# Side-chain swaps in a minibinder against malate dehydrogenase

The target is malate dehydrogenase from an unclassified Peniophora.

Target sequence: MFFWSALSLVTALASSSALAAPSSRGPSFKPLTQITGCDIPSSVLQDLLPANQTALVAPSSAPNFLALGVGVQNYTCSSTGTFTHLRHNNIGAVAELFDISCLVGKPDFDSLQTKAFEEWSASPQTAQELIDAIGKRPIILGQHFFIANPAGSGANVPKFDFTSGRLAGDAQAFVVASKVGDILAPTGADDVDWLELNQTSGALASQVFRVATVAGTDGAACTAGETASAKYVAKYFFY

Starting binder: DDDESDVLIEIKYLLARFRLKKAFEQGGNDVDFDDLDDDFDDDSDDDDVEAFIKKHNLTPEQAALLRKHLAALARYRRRQ

Predicted starting complex, target first:
């Protein structure tokens, strides 16, 4: 009696799994590869950060999102700029944010930013034209841009906004942030700094990191009041 | 290219498509860009591409961008 009851439990588990084959969909000739919304190991950012710096500190938790930002850094020429000594003030970014979470652990992950920049740098269009042309797609998390300072004065502040993308329908799926750390890009001075940003408002993330940057600097000679846009690509981690 | 992940394939496809769109706009070519990808399917070959280049009077640069886009489209479709 006791031995037979244990065998009946095993048989019940086996019989629940086999007989309800879902033939109504038609055959799947290959598994669909997941390209969005993959889990991101907590080690990924830590492994990217240079060991010999303390300004950027990877959280111990796993990030919720990992994006490739493709866009521009915008500049104005300072009023003290000279013909031979340009100092461009960075006044913000405009970028499309692609979900790259499913690239983690793939061969392309480390070269992704360079390969994307080769395509992007050859394009004659603005970042806004890119965003408008792509439109809504499953791979698009949202956009990065700057907004007027909520304090009513001061420099514009960075915003990351998923409310028109992946998380449409969640009005709090954005983050406004402030820089709390930076380092020079390990790849050289042509690449914009790596950043740690802390949330000041919105519910999308408590921290945002910009790393694996390609280009986006502007050292060209300028006249006071001139504007410029420099194409860039970067990885963004959202915690 | 043959071992590229599906994520990178889609990103490159979208960026290549965008470059081609702008090249056609700047050249003034009368191409319905929204129909372009549908004009080329799995059975399309070099003769079909050359016919399109001739029909729309594409420059060598535009033709090169078209071929780059079609290669990206073919890789993207294999993922579908």
């Amino acid at each position: 009696m006791f031995f037979w009851s244990a065998l009946s439990l095993v048989t019940a588990l086996a019989s629940s799994s086999a007989l309800a084959a879902p033939s109504s969909r038609g055959p799947s000739f290959k598994p669909l590869t997941q390209i969005t919304g993959c889990d991101i190991p907590s080690s990924v950012l830590q492994d990217l950060l240079p060991a010999n710096q303390t300004a950027l500190v990877a959280p111990s938790s796993a990030p919720n999102f990992l994006a490739l930002g493709v866009g521009v850094q915008n500049y104005t020429c300072s009023s003290t700029g000279t013909f031979t000594h340009l100092r461009h003030n960075n006044i913000g970014a405009v970028a499309e944010l692609f979900d790259i979470s499913c690239l983690v652990g793939k061969p392309d992950f480390d070269s992704l930013q360079t390969k994307a920049f080769e395509e992007w740098s050859a394009s004659p269009q603005t970042a806004q034209e890119l965003i408008d042309a792509i439109g809504k797609r499953p791979i698009i998390l949202g956009q990065h841009f700057f907004i007027a300072n909520p304090a009513g004065s001061g420099a514009n502040v960075p915003k990351f906004d998923f409310t028109s993308g992946r998380l449409a329908g969640d009005a709090q799926a954005f983050v406004v942030a402030s820089k709390v750390g930076d380092i020079l890009a390990p790849t050289g001075a042509d690449d914009v700094d790596w950043l740690e940003l802390n949330q000041t408002s919105g519910a999308l993330a408590s921290q945002v990191f910009r790393v694996a940057t390609v280009a986006g600097t502007d050292g060209a000679a300028c006249t006071a009041g001139e504007t410029a846009s420099a194409k860039y690509v970067a990885k963004y981690f959202f915690y | 290219d043959d071992d590229e992940s599906d994520v990178l394939i889609e990103i490159k496809y979208l960026l290549a498509r965008f470059r081609l769109k702008k090249a056609f706009e700047q050249g003034g070519n009368d191409v319905d860009f929204d129909d372009l990808d549908d004009d080329f399917d799995d059975d399309s070959d070099d003769d079909d591409v050359e016919a399109f280049i001739k029909k729309h009077n594409l420059t060598p640069e535009q033709a090169a961008l078209l071929r780059k886009h079609l290669a990206a489209l073919a890789r993207y479709r294999r993922r579908q």

All structures and binding outcomes here are computed predictions, and none has been measured.

## 1. D37->E and D46->E

Binder D37 in helix 2 and D46 in helix 3 have no lasting contact with the target. The double mutant shows improved predicted binding and becomes the current lead.

Both glutamates keep the negative charge and also stay off the target. Binder F18 picks up target S123 and binder D6 loses target I35, but the contacts don't really explain the gain.

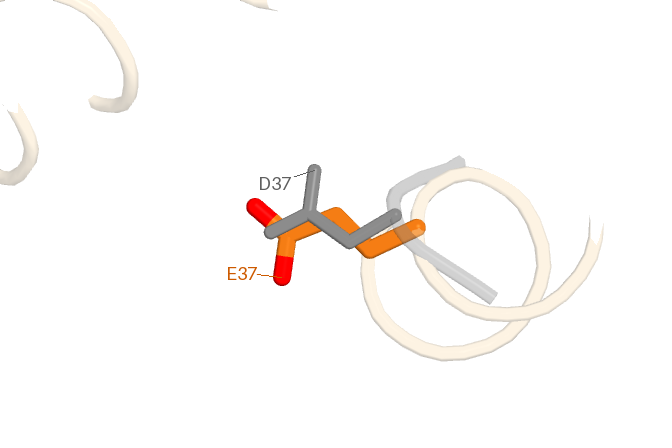
D37->E, with the old side chain gray and the new one orange; target residues, blue in close-ups, are too distant to appear here. Here and below, any dashes link polar atoms that lie close in one sampled model; the text follows the consensus of the predictions, so the two can differ.

## 2. R77->Q

Binder R77 sits in helix 4, without a regular partner on the target. With R77->Q, the modelled association seems to deteriorate, so arginine stays.

Glutamine finds no partner either. Losing a positive charge could matter to this acidic binder, but no contact accounts for the result.

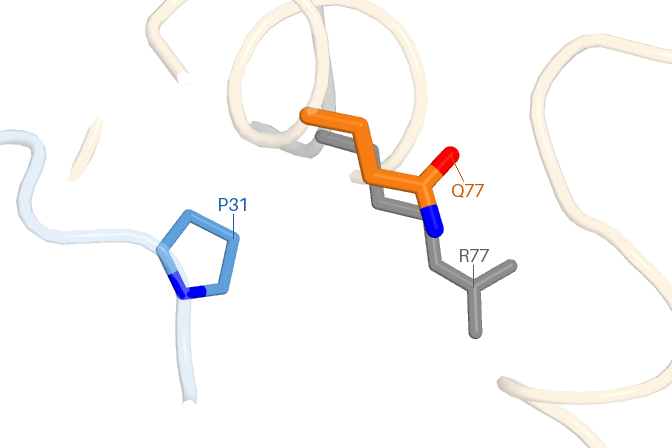
R77->Q beside target P31.

## 3. E10->L, R17->W, F18->Y and K22->T

In binder helix 1, E10 rests on target I139, R17 is near the like-charged target R137, and K22 meets target Q125 and E129. Binder F18 lies against target W120, S123, Q125, E129, L130 and A133. The predicted effect of these swaps on the binder's hold: looser.

The binder shifts. Its L10 keeps target I139, but W17 only grazes target A133, T22 disengages, and Y18 meets just the target's S123 to Q125 loop. Losing the hydrophobic contacts at position 18 may contribute, though no swap is isolated.

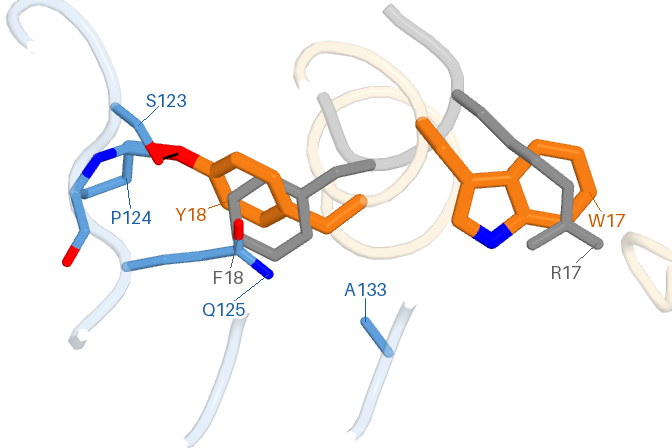
F18->Y and R17->W with target S123, P124, Q125 and A133, the old binder overlaid on the new pose.

## 4. E4->W, L14->A, L15->V and R17->L

Binder E4, in the opening loop, brushes target D108 and K115. In helix 1, L14 and R17 sit by target R137, while L15 contacts target E119 and L130. These swaps are expected to weaken the complex.

In a shifted pose, binder A14 meets target I134 and binder V15 meets target S123, while binder W4 and L17 make little or no contact. Shortening two neighboring leucines plausibly removes too much nonpolar surface, but the other swaps could share the blame.

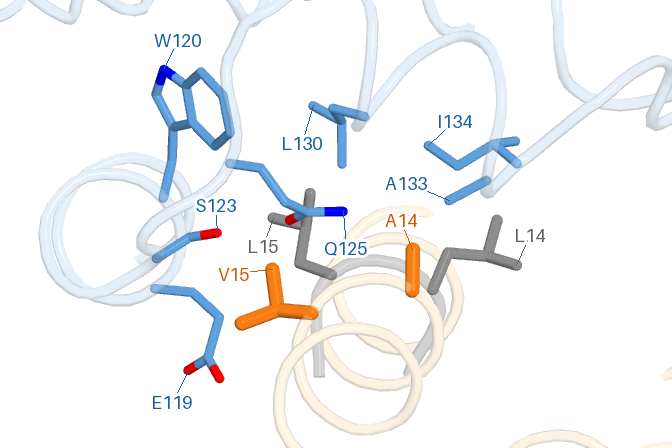
L15->V and L14->A among target residues including E119, S123, L130 and I134.

## 5. F18->A

Binder F18 occupies the patch formed by target W120, S123, Q125, E129, L130 and A133. The F18->A mutant shows greatly improved predicted binding and takes over as the current lead.

Binder A18 makes a backbone hydrogen bond to target Q125, and binder E4 gains a salt bridge with target K115. The ring probably crowds this patch, whereas a helix-friendly methyl group lets the binder settle. Touching many residues does not guarantee a good fit.

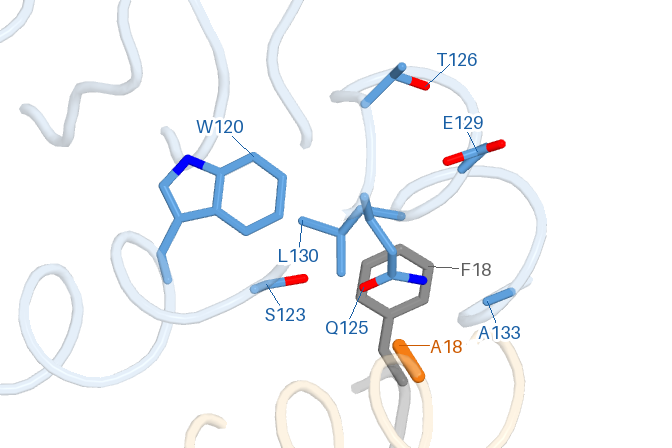
F18->A amid target residues including W120, Q125, E129, L130 and A133.

## 6. V7->H, L15->I, A18->G and R19->L

Binder V7, early in helix 1, nestles against target I35, I100 and L103. Binder L15 contacts target E119 and L130, while binder A18 and R19 hydrogen-bond to target Q125 and the A122 backbone, respectively. With these swaps, the computed association seems to deteriorate.

Binder H7 bonds to the backbone of target I35, I15 reaches target W120, and L19 lies along target S123 to Q125. However, binder G18 hardly engages, and the bridge to target K115 disappears. Glycine may destabilize the helix, and histidine may be too polar for its surroundings.

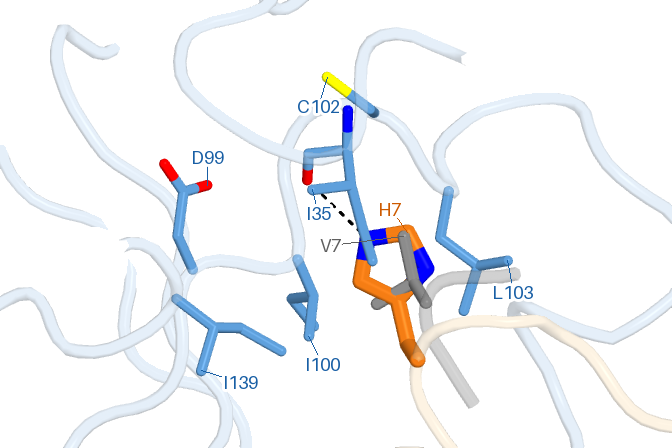
V7->H with target residues including I35, I100, C102 and L103.

## 7. D6->P and L15->A

Binder D6, at the start of helix 1, skims target T33 and I35, and binder L15 leans on target E119 and L130. The modelled effect on the hold: much looser.

The binder repositions, with P6 against target I35 and A15 against target S123, and loses polar links to target K115 and D108. Alanine is probably too short to do leucine's job, although proline's backbone constraint could also matter.

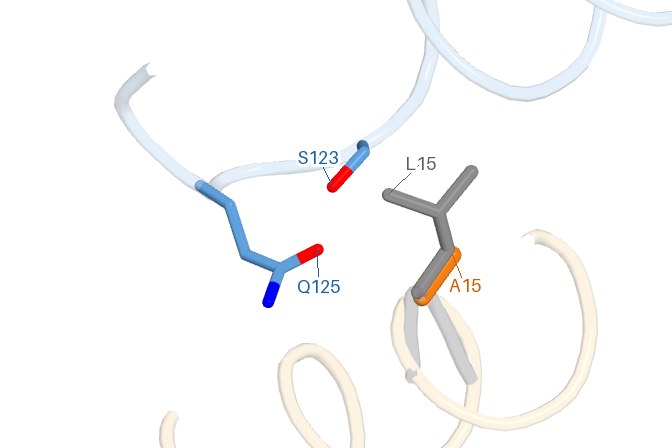
L15->A with target S123 and Q125, the old binder overlaid on the new pose.

## 8. L14->Y

Binder L14 sits against target I134 and R137. L14->Y is expected to weaken the complex.

Tyrosine keeps both partners and adds target I139, yet binder E4 loses its bridge to target K115. A bulky ring here may nudge the helix enough to disturb a distant contact.

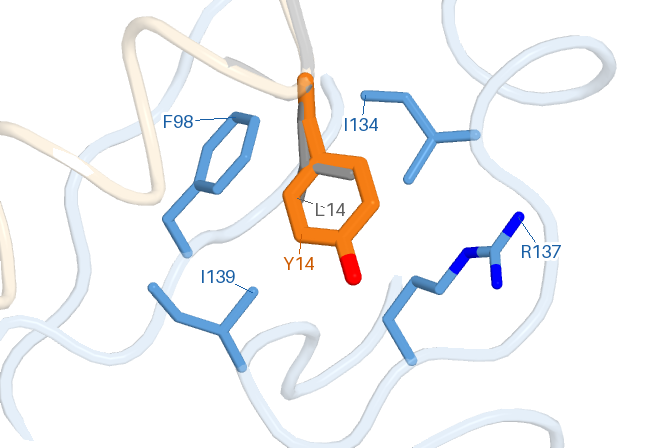
L14->Y beside target F98, I134, R137 and I139.

## 9. E10->K and I11->T

In helix 1, binder E10 touches target I139 and binder I11 touches target F98. This mutant shows sharply reduced predicted binding.

Both contacts survive, and binder K10 even adds target I35, so chemistry is the likelier problem. Threonine offers a smaller, more polar surface to an aromatic ring, and lysine brings positive charge toward target R137. The two effects can't be separated here.

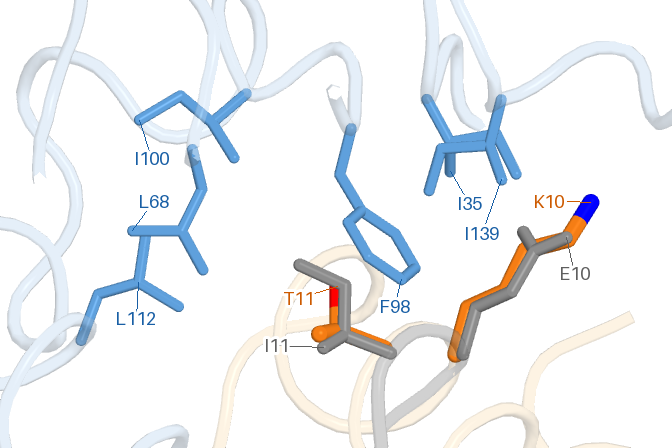
I11->T and E10->K with target residues including I35, F98 and I139.

## 10. E4->D

Binder E4 forms a salt bridge with target K115. With E4->D, the modelled association seems to hold, and the current lead keeps glutamate.

Aspartate preserves the bridge, though it sits near the negative target D108. Either acid apparently serves.

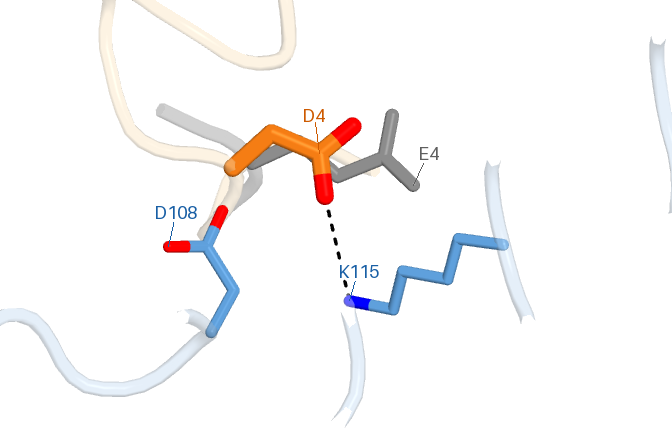
E4->D with target D108 and K115.

## 11. L14->F

Binder L14 again starts against target I134 and R137. The predicted effect of phenylalanine on the hold: looser.

Like tyrosine, it adds target I139 while the bridge to target K115 breaks. That points to ring bulk, rather than tyrosine's hydroxyl, as the shared problem.

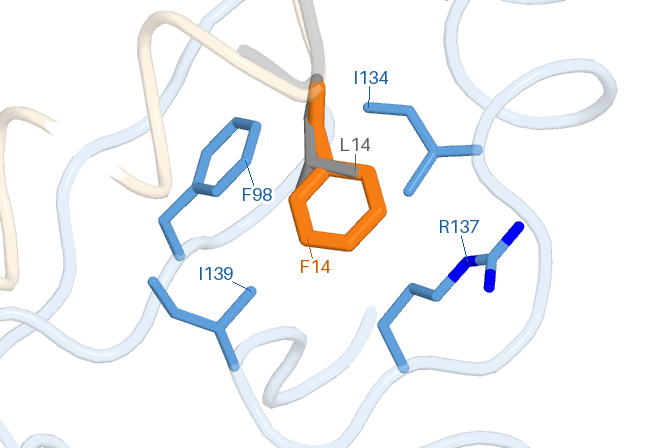
L14->F beside target F98, I134, R137 and I139.

## 12. E4->G

Binder E4 links the opening loop to target K115. E4->G is expected to weaken the complex substantially.

Glycine cannot form the bridge. Binder S5 and L8 also lose interactions with target D108, and binder V7 leaves target I35, despite new contacts elsewhere. Since aspartate is tolerated, the acid probably anchors this end in the present pose, and glycine's flexibility may add to the damage.

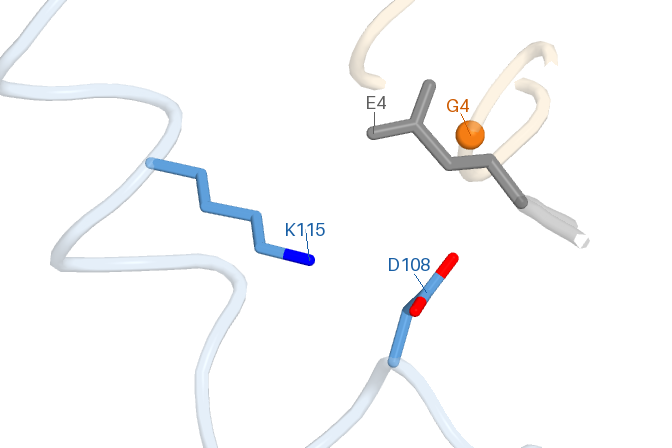
E4->G with target D108 and K115.

## 13. L8->R and L15->W

Binder L8, in helix 1, contacts target D108, L112 and K115, and binder L15 contacts target E119 and L130. The double mutant shows greatly reduced predicted binding.

Binder W15 spreads across target V70, F98, A116, E119 and W120. Binder R8 pairs with target E119, while binder K68 loses its bridge to that residue and binder E4 loses target K115. Arginine may disrupt the charge pairing, and tryptophan may overfill its site.

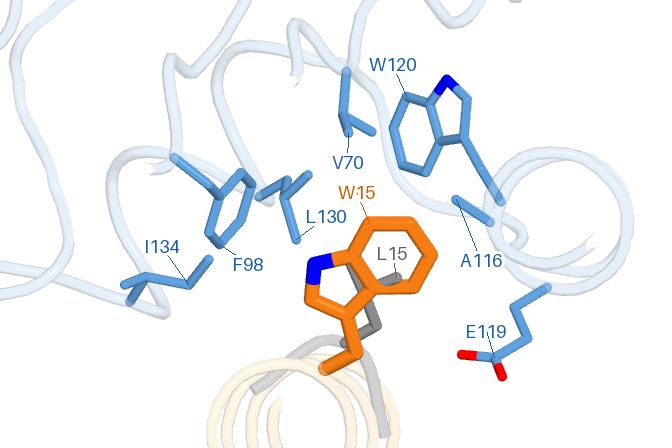
L15->W among target residues including V70, F98, A116, E119 and W120.

## 14. E4->I, V7->S, R17->N and K21->Y

Binder E4 pairs with target K115, and V7 meets target I35, I100 and L103. Farther along helix 1, R17 neighbors target R137 and K21 grazes target A133. With these swaps, the computed association seems to deteriorate badly.

Binder I4 cannot form a salt bridge, S7 retains only target L103, and binder N17 and Y21 make glancing contacts. Binder R19 also loses its hydrogen bond to target A122. Removing charged and hydrophobic anchors from the same end is a plausible cause.

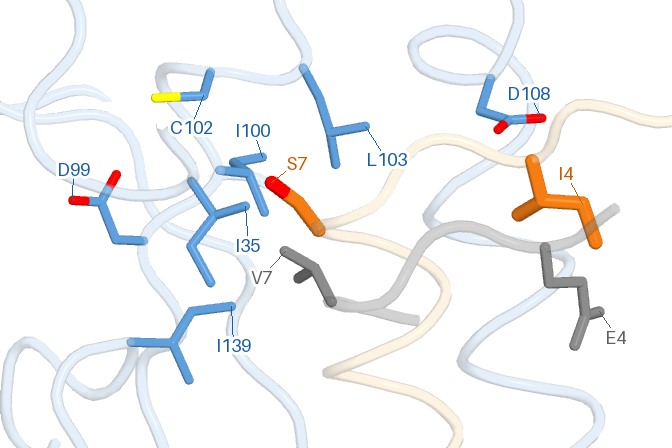
V7->S and E4->I with target residues including I35, I100, L103 and D108.

## 15. E10->F, L14->A, K21->M and D38->E

Binder E10 touches target I139, L14 meets target I134 and R137, and K21 skims target A133. Binder D38, in helix 2, has no stable partner. The predicted effect on the hold: tighter, so all four swaps enter the current lead.

The pose changes, and binder F10 settles against target F98, I134, R137 and I139. Binder A14 keeps target I134, M21 rests on target A133, and K12 gains target E119. The bridge to target K115 is lost, so it appears dispensable in this arrangement.

An aromatic ring suits this largely hydrophobic patch, and alanine one turn away may make room for it. L14->A also appears in the weaker mutant 4, so the credit belongs to the combination.

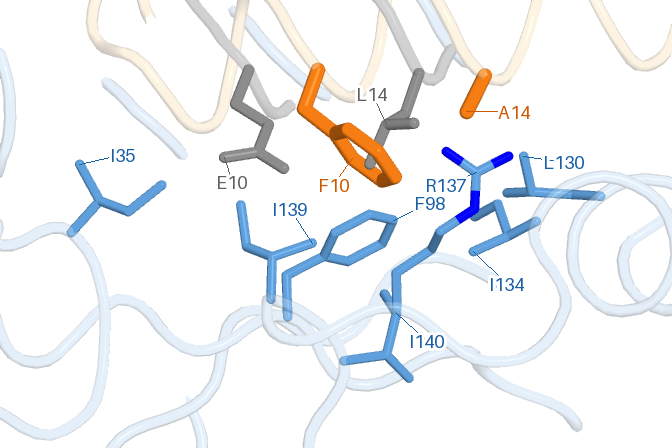
E10->F and L14->A with target residues including F98, I134, R137 and I139.

## 16. E4->A, S5->T, L8->R and Q80->L

Binder E4 now only brushes target D108, while binder S5 makes a backbone hydrogen bond to it and touches target L103. Binder L8 meets target K115 and A116, and the binder's terminal Q80 is unengaged. These swaps are expected to weaken the complex severely.

The binder moves, and its A4, T5 and L80 make only faint contacts. Its R8 lies against target L112 and the like-charged K115. Both mutants carrying L8->R fare very poorly, suggesting that this site prefers a nonpolar residue, though neither isolates the swap.

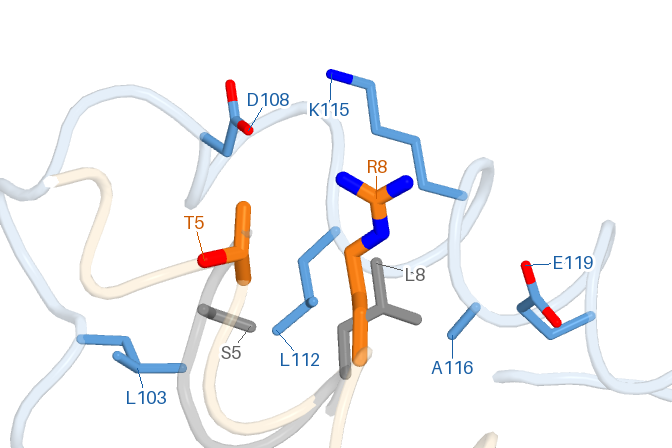
L8->R and S5->T with target residues including L103, D108, L112 and K115.

## 17. I11->E, K12->R, L15->F and M21->S

Binder I11 contacts target F98, K12 pairs with target E119, and M21 rests on target A133. Binder L15 fits among target E119, W120, S123 and L130. This mutant shows much weaker predicted binding.

Binder R12 keeps the salt bridge and F15 keeps most of leucine's partners, but S21 disengages and E11 trades target F98 for A116. Putting an acid into a hydrophobic site is the leading suspect, unproven with several swaps together.

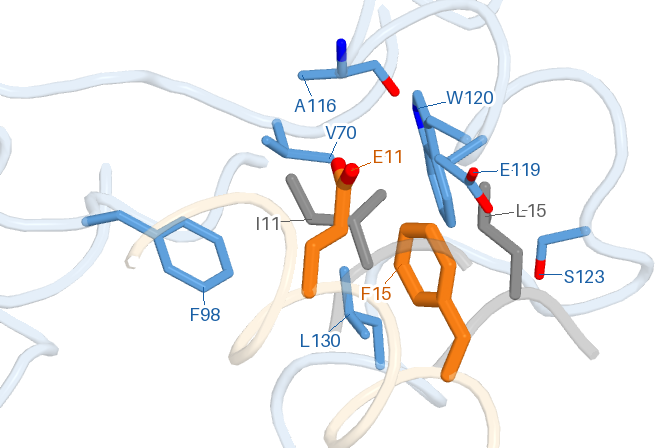
L15->F and I11->E with target residues including F98, A116, E119, W120 and L130.

## 18. D6->N and A18->I

Binder D6 touches target I35, and binder A18 sits against target Q125 with a backbone hydrogen bond. With this pair, the modelled association seems to deteriorate sharply.

Binder N6 keeps its partner, while I18 contacts target Q125, L130 and A133 without the hydrogen bond. Binder L15 loses target L130, and binder Y13 loses target R137. Renewed crowding at position 18 would fit the F18->A result, although D6->N may contribute.

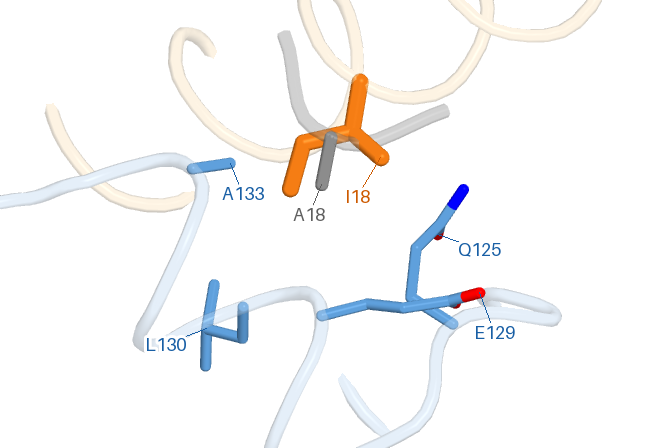
A18->I beside target Q125, E129, L130 and A133.

## The final design and what the target wants

The best design is mutant 15, which carries E10->F, L14->A, F18->A, K21->M, D37->E, D38->E and D46->E. It is predicted to bind far better than the start, with a confidently modelled interface.

Final binder: DDDESDVLIFIKYALARARLMKAFEQGGNDVDFDDLEEDFDDDSDEDDVEAFIKKHNLTPEQAALLRKHLAALARYRRRQ

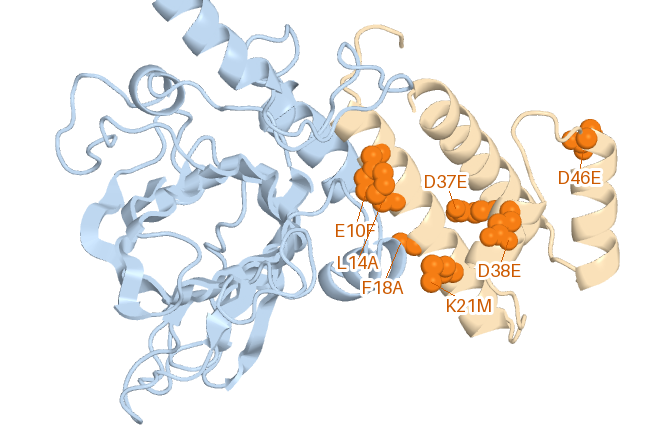
The final complex, with the target pale blue, the binder pale orange and side chains that differ from the start as orange spheres.

The predictions favor an interface carried by a mostly nonpolar face of binder helix 1. Aliphatic V7, L8 and I11 cover target I100 and L103, K115 and A116, and F98, respectively. A medium-sized leucine at binder position 15 suits target W120 and L130. The clearest single preference is alanine at binder position 18, next to target Q125. Binder F10, A14 and M21 are favored as a set, with the ring near target F98 and I139.

Polar contacts line this face: binder K12 and K22 form salt bridges with target E119 and E129, and binder S5 and Y13 hydrogen-bond to target D108 and R137. An acid at binder position 4 is favored in poses where it reaches target K115.

The predictions argue against bulk at binder position 18 and aromatic rings at 14. On weaker evidence from combined swaps, they also discourage polar or charged residues at 7, 8 and 11, glycine at 18, and replacing the leucine at 15.